Designing a helical minibinder against a limonene-1,2-epoxide hydrolase domain

An exposed patch of leucines and aromatic rings, bordered by charged side chains, poses a problem of fit. A binder has to cover the nonpolar surface without crowding it, and without stripping water from polar groups that then find no partner. The patch here belonged to a limonene-1,2-epoxide hydrolase domain-containing protein from Nocardioides.

Target sequence: MTNVEVVEDFFAALAIADVPTGSALLAPEIEWLNTGLPTVRGRRVFGILKALPKLAFDFDFVMHEIDEDGETVRTQRTDVLRWGPLSSSFHVAGDFVVRDGKIHRWDDRYKMGEVISGFFKRVDGS

Starting binder: MTRRDLLRLQALALVEAIQSVFYFVDREVPEDEDPGDTADAVVDHFRRSYRRALRDYIAEFERRQ

In silico complex, binder last:
């Protein structure tokens, strides 16, 4: 399985809330970076992924670009958070370090203001 | 309060809840406990608090009419 396929399978699992399948693609020492939030590592990452679906939001994405450069996989995406009748679409530039079929680093860069404002850009019936 | 105002409050509550999970899991997990239990507790707290806060906001807004 190529490094690109590992990342693609990871996001496909998250988009259907298949946390066990997605978590199996992460290295035990996984580092998860989000712009403006604390970096979390290892078992803390698995704990967050297990708990987040209980907030009852859906995650989806559109992969615009994905390529690899050695162990690094670079993505350009539109991510979507849906919460009942609400949704926000926002741009994410995500870089991953992949070794031996596992993700060791997950670095998503995005603007929190875009996430928030996305919930107000297009709500039919507003 | 408009429907848009209510949706704005719900969206902010979701974003705050997600961010808080990261902050508490980073700082508040006892060494001998599962971070998943901490994350679950944070999620449950925000689910309860969000519903209460929204109800209180609407009531206060209506009193000022």
């Amino acid at each position: 399985m190529t490094n690109v396929e590992v990342v693609e399978d990871f996001f496909a699992a998250l988009a259907i809330a298949d946390v066990p399948t997605g978590s199996a693609l992460l290295a035990p020492e996984i580092e998860w970076l989000n712009t403006g939030l604390p970096t979390v590592r290892g078992r803390r990452v698995f704990g967050i992924l297990k708990a987040l679906p209980k907030l009852a939001f859906d995650f989806d994405f559109v992969m615009h670009e994905i390529d690899e450069d050695g162990e690094t996989v670079r993505t350009q995406r539109t991510d979507v958070l849906r919460w009942g009748p609400l949704s926000s679409s926002f741009h994410v530039a995500g870089d991953f370090v992949v070794r031996d079929g596992k993700i060791h680093r997950w670095d998503d860069r995005y603007k929190m203001g875009e996430v928030i404002s996305g919930f107000f850009k297009r709500v039919d019936g507003s | 309060m408009t429907r848009r105002d209510l949706l704005r409050l719900q969206a902010l509550a979701l974003v705050e809840a997600i961010q808080s999970v990261f902050y508490f899991v980073d700082r508040e997990v006892p060494e001998d406990e599962d971070p998943g239990d901490t994350a679950d507790a944070v999620v449950d707290h925000f689910r309860r608090s969000y519903r209460r806060a929204l109800r209180d906001y609407i009531a206060e807004f209506e009193r000022r009419q």

The binder had 65 residues and presented two helices joined by a loop. Each candidate was compared with the parent, meaning the best design up to that point. All structures and binding effects came from calculation rather than experiment.

The first candidate, A to M at position 17, was predicted to bind more weakly. In helix 1, the alanine had rested against target L55, whereas the methionine variant could not be placed on the target with confidence. There may have been too little room for a longer side chain. The starting design remained the parent.

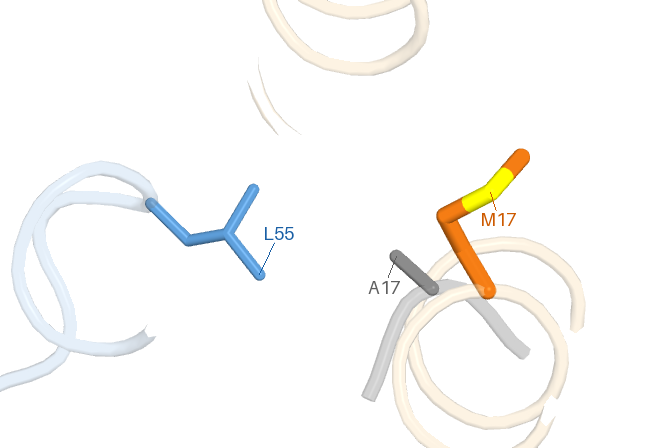
A to M at position 17 near target L55, with the old side chain in gray, the new one in orange and target residues in blue. In every panel, a dashed line is a polar contact in that particular model; only those that persist from model to model count as bonds in the text.

Y to W at position 23 left predicted binding about the same. Both of these helix 1 rings lay against target L37 and P38, but tryptophan lacked the tyrosine's hydrogen bond to the backbone of target G36. That bond was apparently dispensable, or its loss was offset. The mutation was not kept.

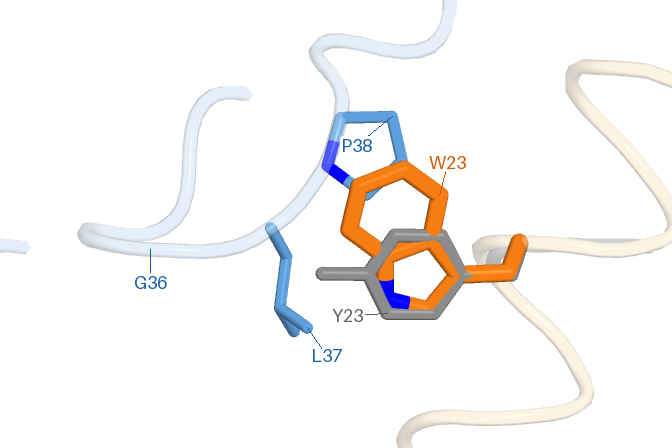
Y to W at position 23, with target G36, L37 and P38.

R to K at position 8, together with D to G at position 32, was favored by the calculation. Lysine in helix 1 leaned on target F120 as arginine had, and neither loop residue at position 32 made a lasting contact. Nearby, binder R4 gained a salt bridge to target D124. That may have helped, though neither mutation could be credited alone. This candidate became the parent.

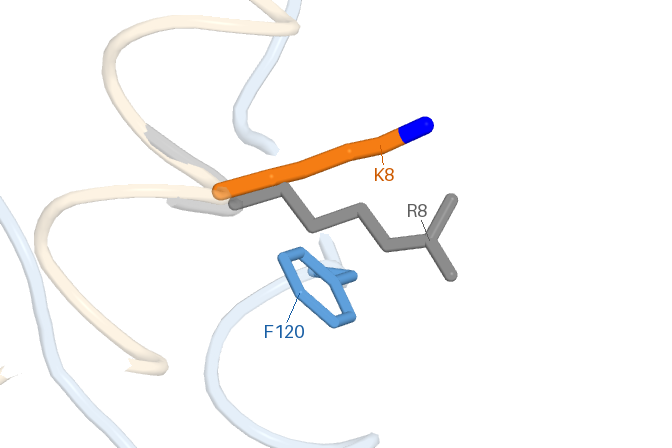
R to K at position 8, beside target F120.

E to H at position 28 made no appreciable difference to the prediction. Neither side chain at this helix 1 position engaged the target steadily, which probably explained why removing the charge mattered so little. The parent stood.

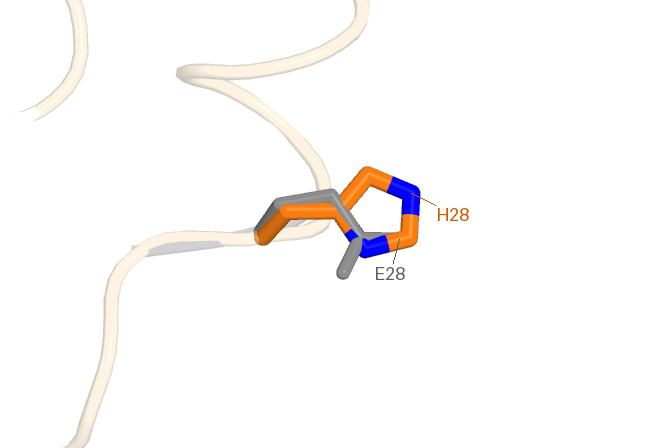
E to H at position 28, with no target residue close enough to be drawn.

The calculation disfavored I to Y at position 18. Isoleucine, in the middle of helix 1, had fitted against target L52 and F57. Tyrosine kept L52 but reached to target L37 and left F57. A compact, branched side chain seemed to suit this hydrophobic spot better than a long ring with a polar tip, and isoleucine stayed.

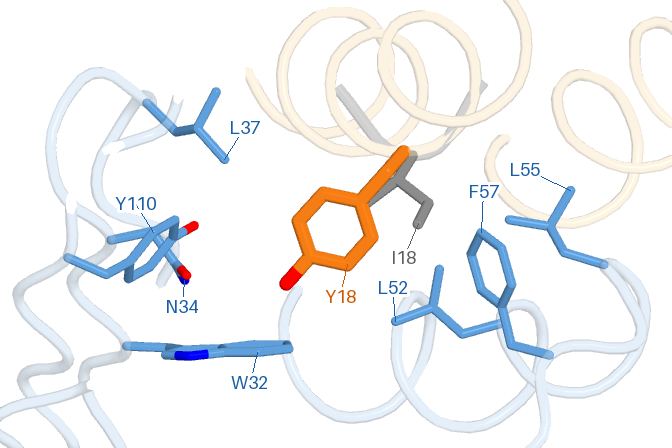
I to Y at position 18, with surroundings that include target L37, L52 and F57.

A candidate combining V to W at position 21, F to M at position 22 and D to S at position 26 was predicted to bind much more tightly. All three lay in helix 1. Tryptophan covered target I48 and L52, as valine had, and serine stayed against target P38. Methionine touched target L37 and M112, giving up the phenylalanine's contacts with W32, N34, V40 and I48. The binder also shifted, bringing its L7 onto target P85 and its A11 onto target L86 and F120, while the salt bridge from binder R4 broke. The gain could not be assigned to any one mutation, and all three passed into the new parent.

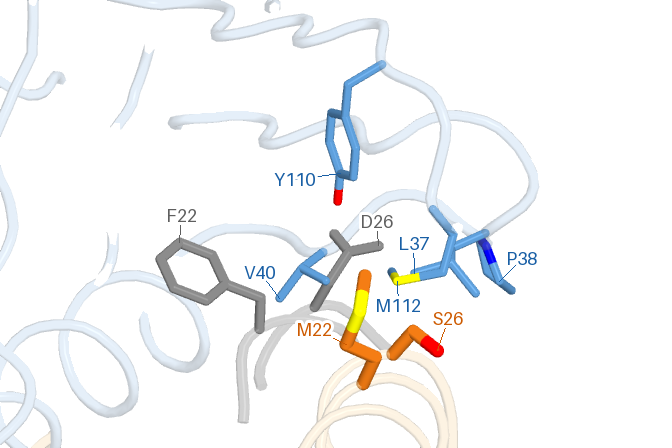
F to M at position 22 and D to S at position 26 near target L37, P38 and M112, with the old binder laid onto the new pose.

R to W at position 4 with V to E at position 29 gave weaker predicted binding. Tryptophan, early in helix 1, found target V123 where arginine had no steady partner. In the loop, glutamate still lay against target R44 but lost the valine's backbone hydrogen bond to it, although binder V25 gained one. Neither added hydrophobic contact nor an acid beside an arginine guaranteed a benefit, and both mutations were dropped.

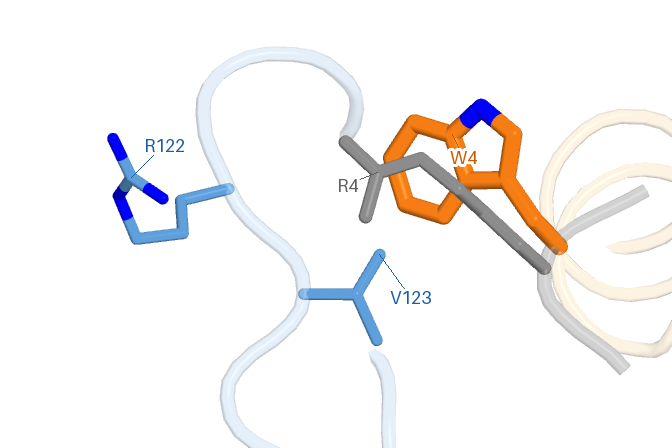
R to W at position 4, with target R122 and V123.

With E to W at position 33 and D to E at position 40, the prediction was essentially unchanged. The loop glutamate had only grazed target R43, while tryptophan hydrogen-bonded to it through the backbone, an interaction that needs no particular side chain. In helix 2, either acid formed a salt bridge with target K54. The parent was retained.

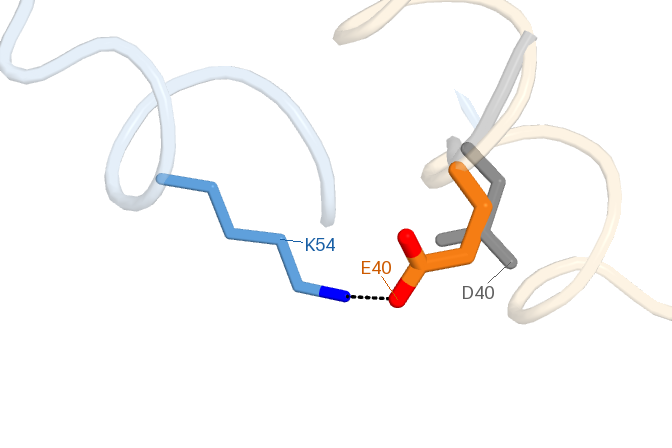
D to E at position 40, beside target K54.

L to N at position 7, paired with A to S at position 39, was disfavored by the calculation. In helix 1, leucine had contacted target P85, and asparagine touched target V123 instead. In helix 2, serine preserved the alanine's contacts with target K50 and A51 and added hydrogen bonds to K54 and the A51 backbone. Those bonds may not have repaid the cost of taking polar groups out of water. Neither mutation was kept.

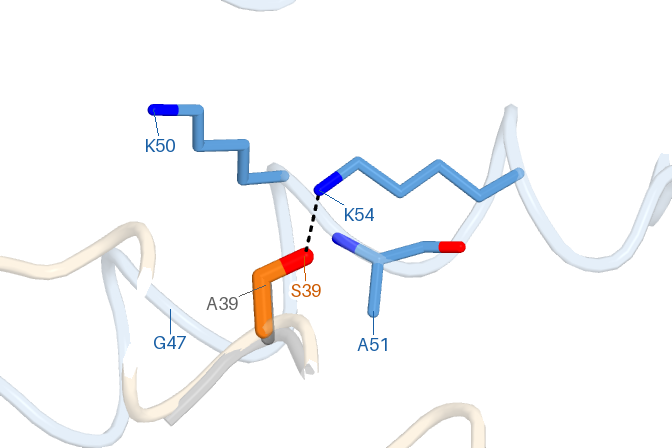
A to S at position 39, with target G47, K50, A51 and K54.

The candidate with R to H at position 27 and F to H at position 46 was predicted to bind far more weakly. Binder R27, in helix 1, had touched target P38, while binder F46, in helix 2, had nestled among target L55, F57 and W83. The variant had no reliable binding pose. Putting a polar ring into that hydrophobic cluster was a plausible cause, but the mutations were not tested separately. Both were discarded.

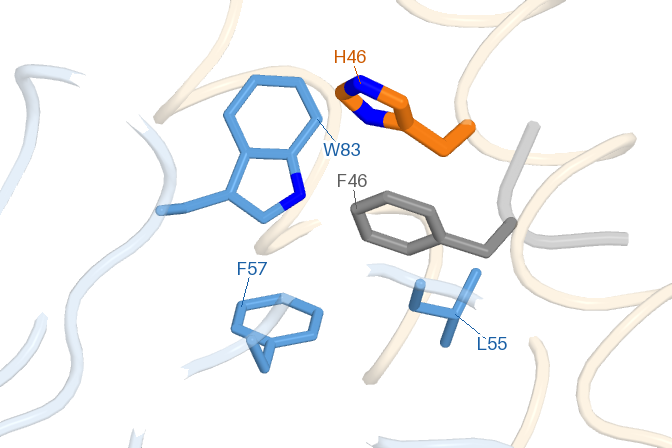
F to H at position 46 near target L55, F57 and W83, with the variant laid onto the earlier design's pose.

M to F at position 22 was strongly favored by the calculation. Methionine had touched target L37 and M112, and the restored phenylalanine spread across target W32, N34, L37 and V40. Further along helix 1, binder K8 gained contact with target F120 and a salt bridge to D124. The broad, rigid ring probably filled its site better than a flexible chain could. This single mutation suggested that the earlier triple had succeeded despite its methionine, and it gave the new parent.

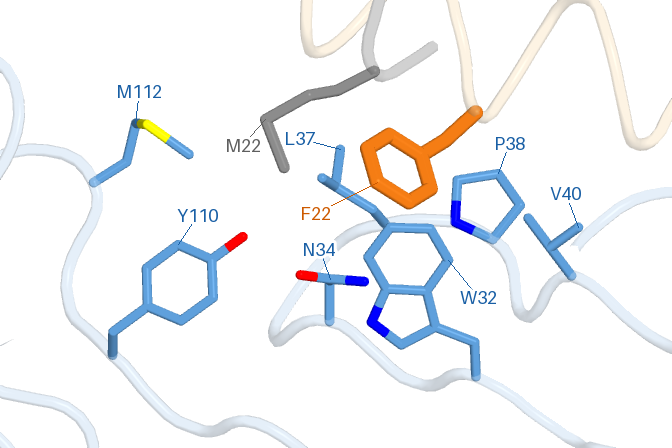
M to F at position 22, with target residues including W32, N34, L37, V40 and M112.

W to V at position 21 and G to D at position 32 together led to tighter predicted binding. In helix 1, tryptophan had by now settled against target L52, L55 and F57, whereas valine touched I48. Both loop residues at position 32 hydrogen-bonded through their backbone to target R43, and binder D34 lost its salt bridge to that arginine. The contacts did not readily explain the gain. Both mutations, each restoring a starting residue, were carried forward.

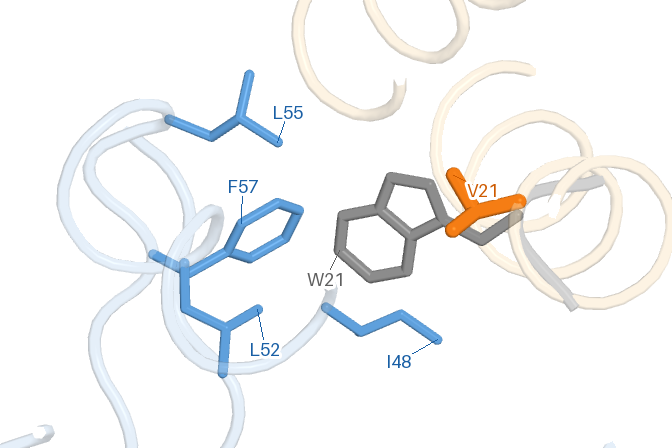
W to V at position 21, with target I48, L52, L55 and F57.

Weaker binding was predicted for K to F at position 8, combined with P to Q at position 35 and A to H at position 39. Phenylalanine in helix 1 retained target F120 but lost V123 and the salt bridge to D124. In helix 2, glutamine kept the proline's contact with target F46 but not R43, and histidine touched target G47 in place of A51. The lost charge pair or the added bulk could have been responsible. The parent stayed as it was.

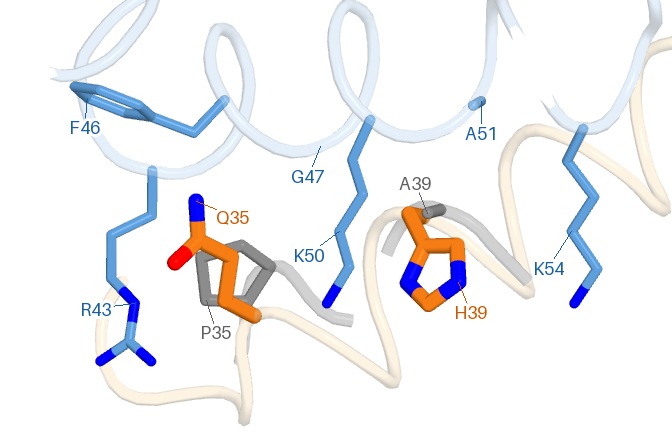
A to H at position 39 and P to Q at position 35, with target R43, F46, G47, K50, A51 and K54.

V to L at position 15 with F to L at position 22 was heavily disfavored. Valine had sat against target M112, I116 and F119, while leucine met V115 and I116. At position 22, leucine held target W32 and L37 and picked up I48, but let go of N34 and V40. The pose shifted, and binder K8 lost its salt bridge. The result fitted a preference for phenylalanine at position 22, though the other helix 1 mutation may have shared the blame. Neither was adopted.

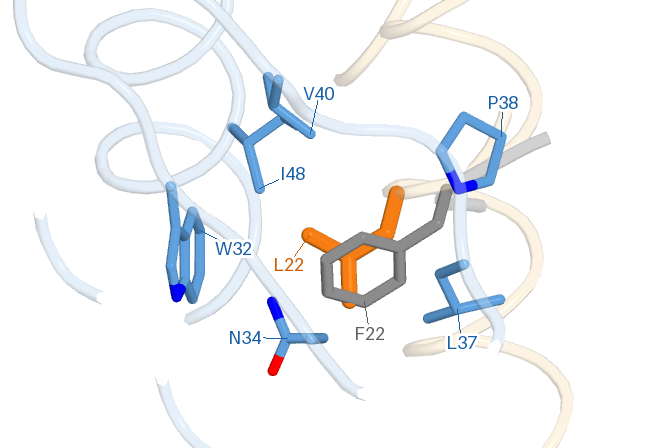
F to L at position 22, with target W32, N34, L37, P38, V40 and I48.

L to R at position 14 and Q to W at position 19, both in helix 1, were together predicted to bind more weakly. Leucine had been surrounded by target F57, W83, L86 and F119, of which arginine kept only W83. Tryptophan added target Y110 to the glutamine's partners, L37 and M112, and binder K8 again lost its salt bridge. A charge among nonpolar residues was a likely burden, although the bulky tryptophan could not be cleared. The parent was unchanged.

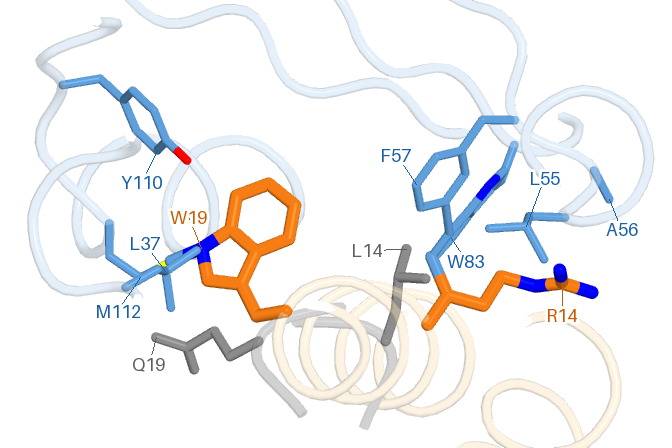
L to R at position 14 and Q to W at position 19, with target residues including L37, F57, W83, Y110 and M112.

The calculation was indifferent to L to A at position 14 with D replacing S at position 26. Alanine, like arginine before it, touched only target W83. Aspartate lay against target P38 and lost the serine's hydrogen bond to the backbone of target T39. Unless these helix 1 mutations offset each other, the leucine's lost contacts alone were unlikely to explain the preceding result. Neither was carried forward.

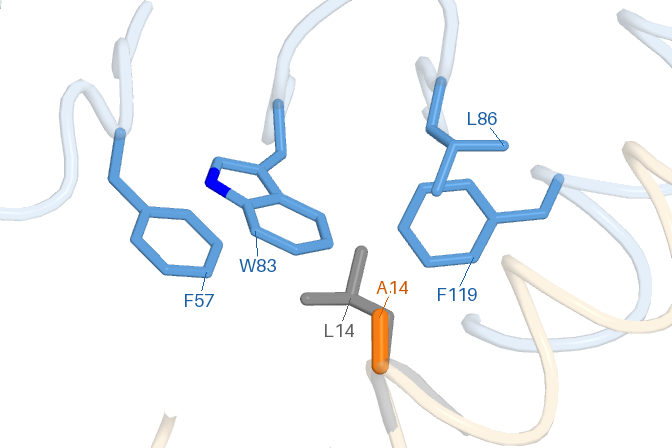
L to A at position 14, with target F57, W83, L86 and F119.

L to Y at position 7 with K to H at position 8 also left predicted binding near that of the parent. Early in helix 1, tyrosine exchanged target P85 and V123 for F119 and F120, kept L86, and hydrogen-bonded to the backbones of target S87 and F119. Histidine kept target F120 but lost V123 and the salt bridge to D124. Gains and losses may have balanced, and the parent was kept.

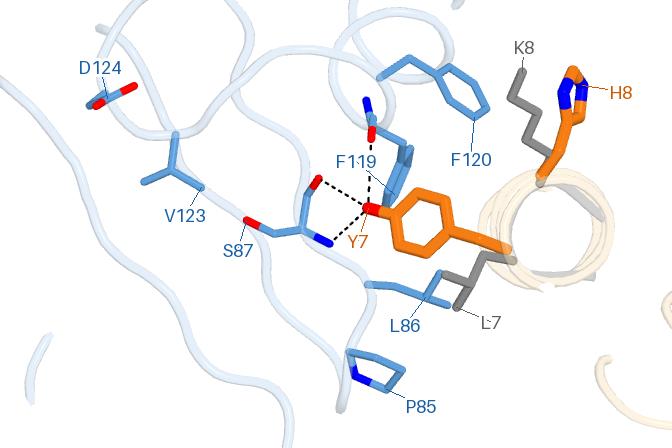
L to Y at position 7 and K to H at position 8, with target P85, L86, S87, F119, F120, V123 and D124.

The best design overall was therefore this parent: MTRRDLLKLQALALVEAIQSVFYFVSREVPEDEDPGDTADAVVDHFRRSYRRALRDYIAEFERRQ

It had a confidently modelled interface and was predicted to bind much more tightly than the start. Only R to K at position 8 and D to S at position 26 survived, and neither had been tested alone.

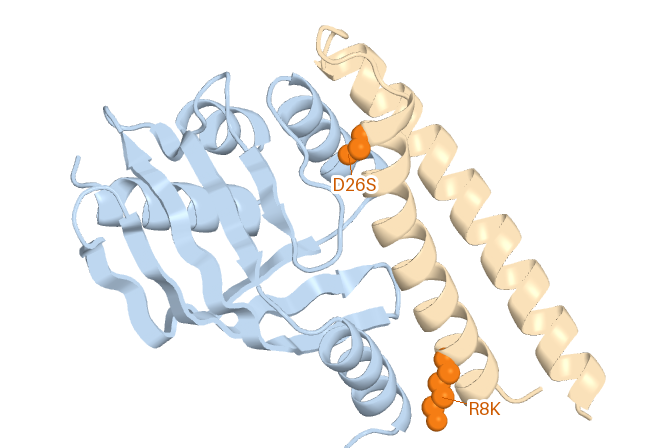
The whole final complex, with the target in pale blue, the binder in pale orange and side chains that differ from the start as orange spheres.

For this target, the predictions favored a hydrophobic binder face with carefully sized side chains. The clearest preferences, from single mutations, were phenylalanine at position 22 against target W32, N34, L37 and V40, compact isoleucine at position 18 beside target F57, and small alanine at position 17. Combined mutations gave less certain support to valine at positions 15 and 21, alanine at position 39, and phenylalanine at position 46 against target L55, F57 and W83.

At the edges, the favored design paired binder K8 with target D124, binder S26 with the backbone of target T39, and its loop backbone with target R43 and R44, though the first two pairings could each be lost in candidates with no predicted penalty. The predictions argued against extra bulk at binder positions 17 and 18, against trading the ring at position 22 for an aliphatic chain, and, more tentatively, against a charge at position 14 or a polar ring at position 46.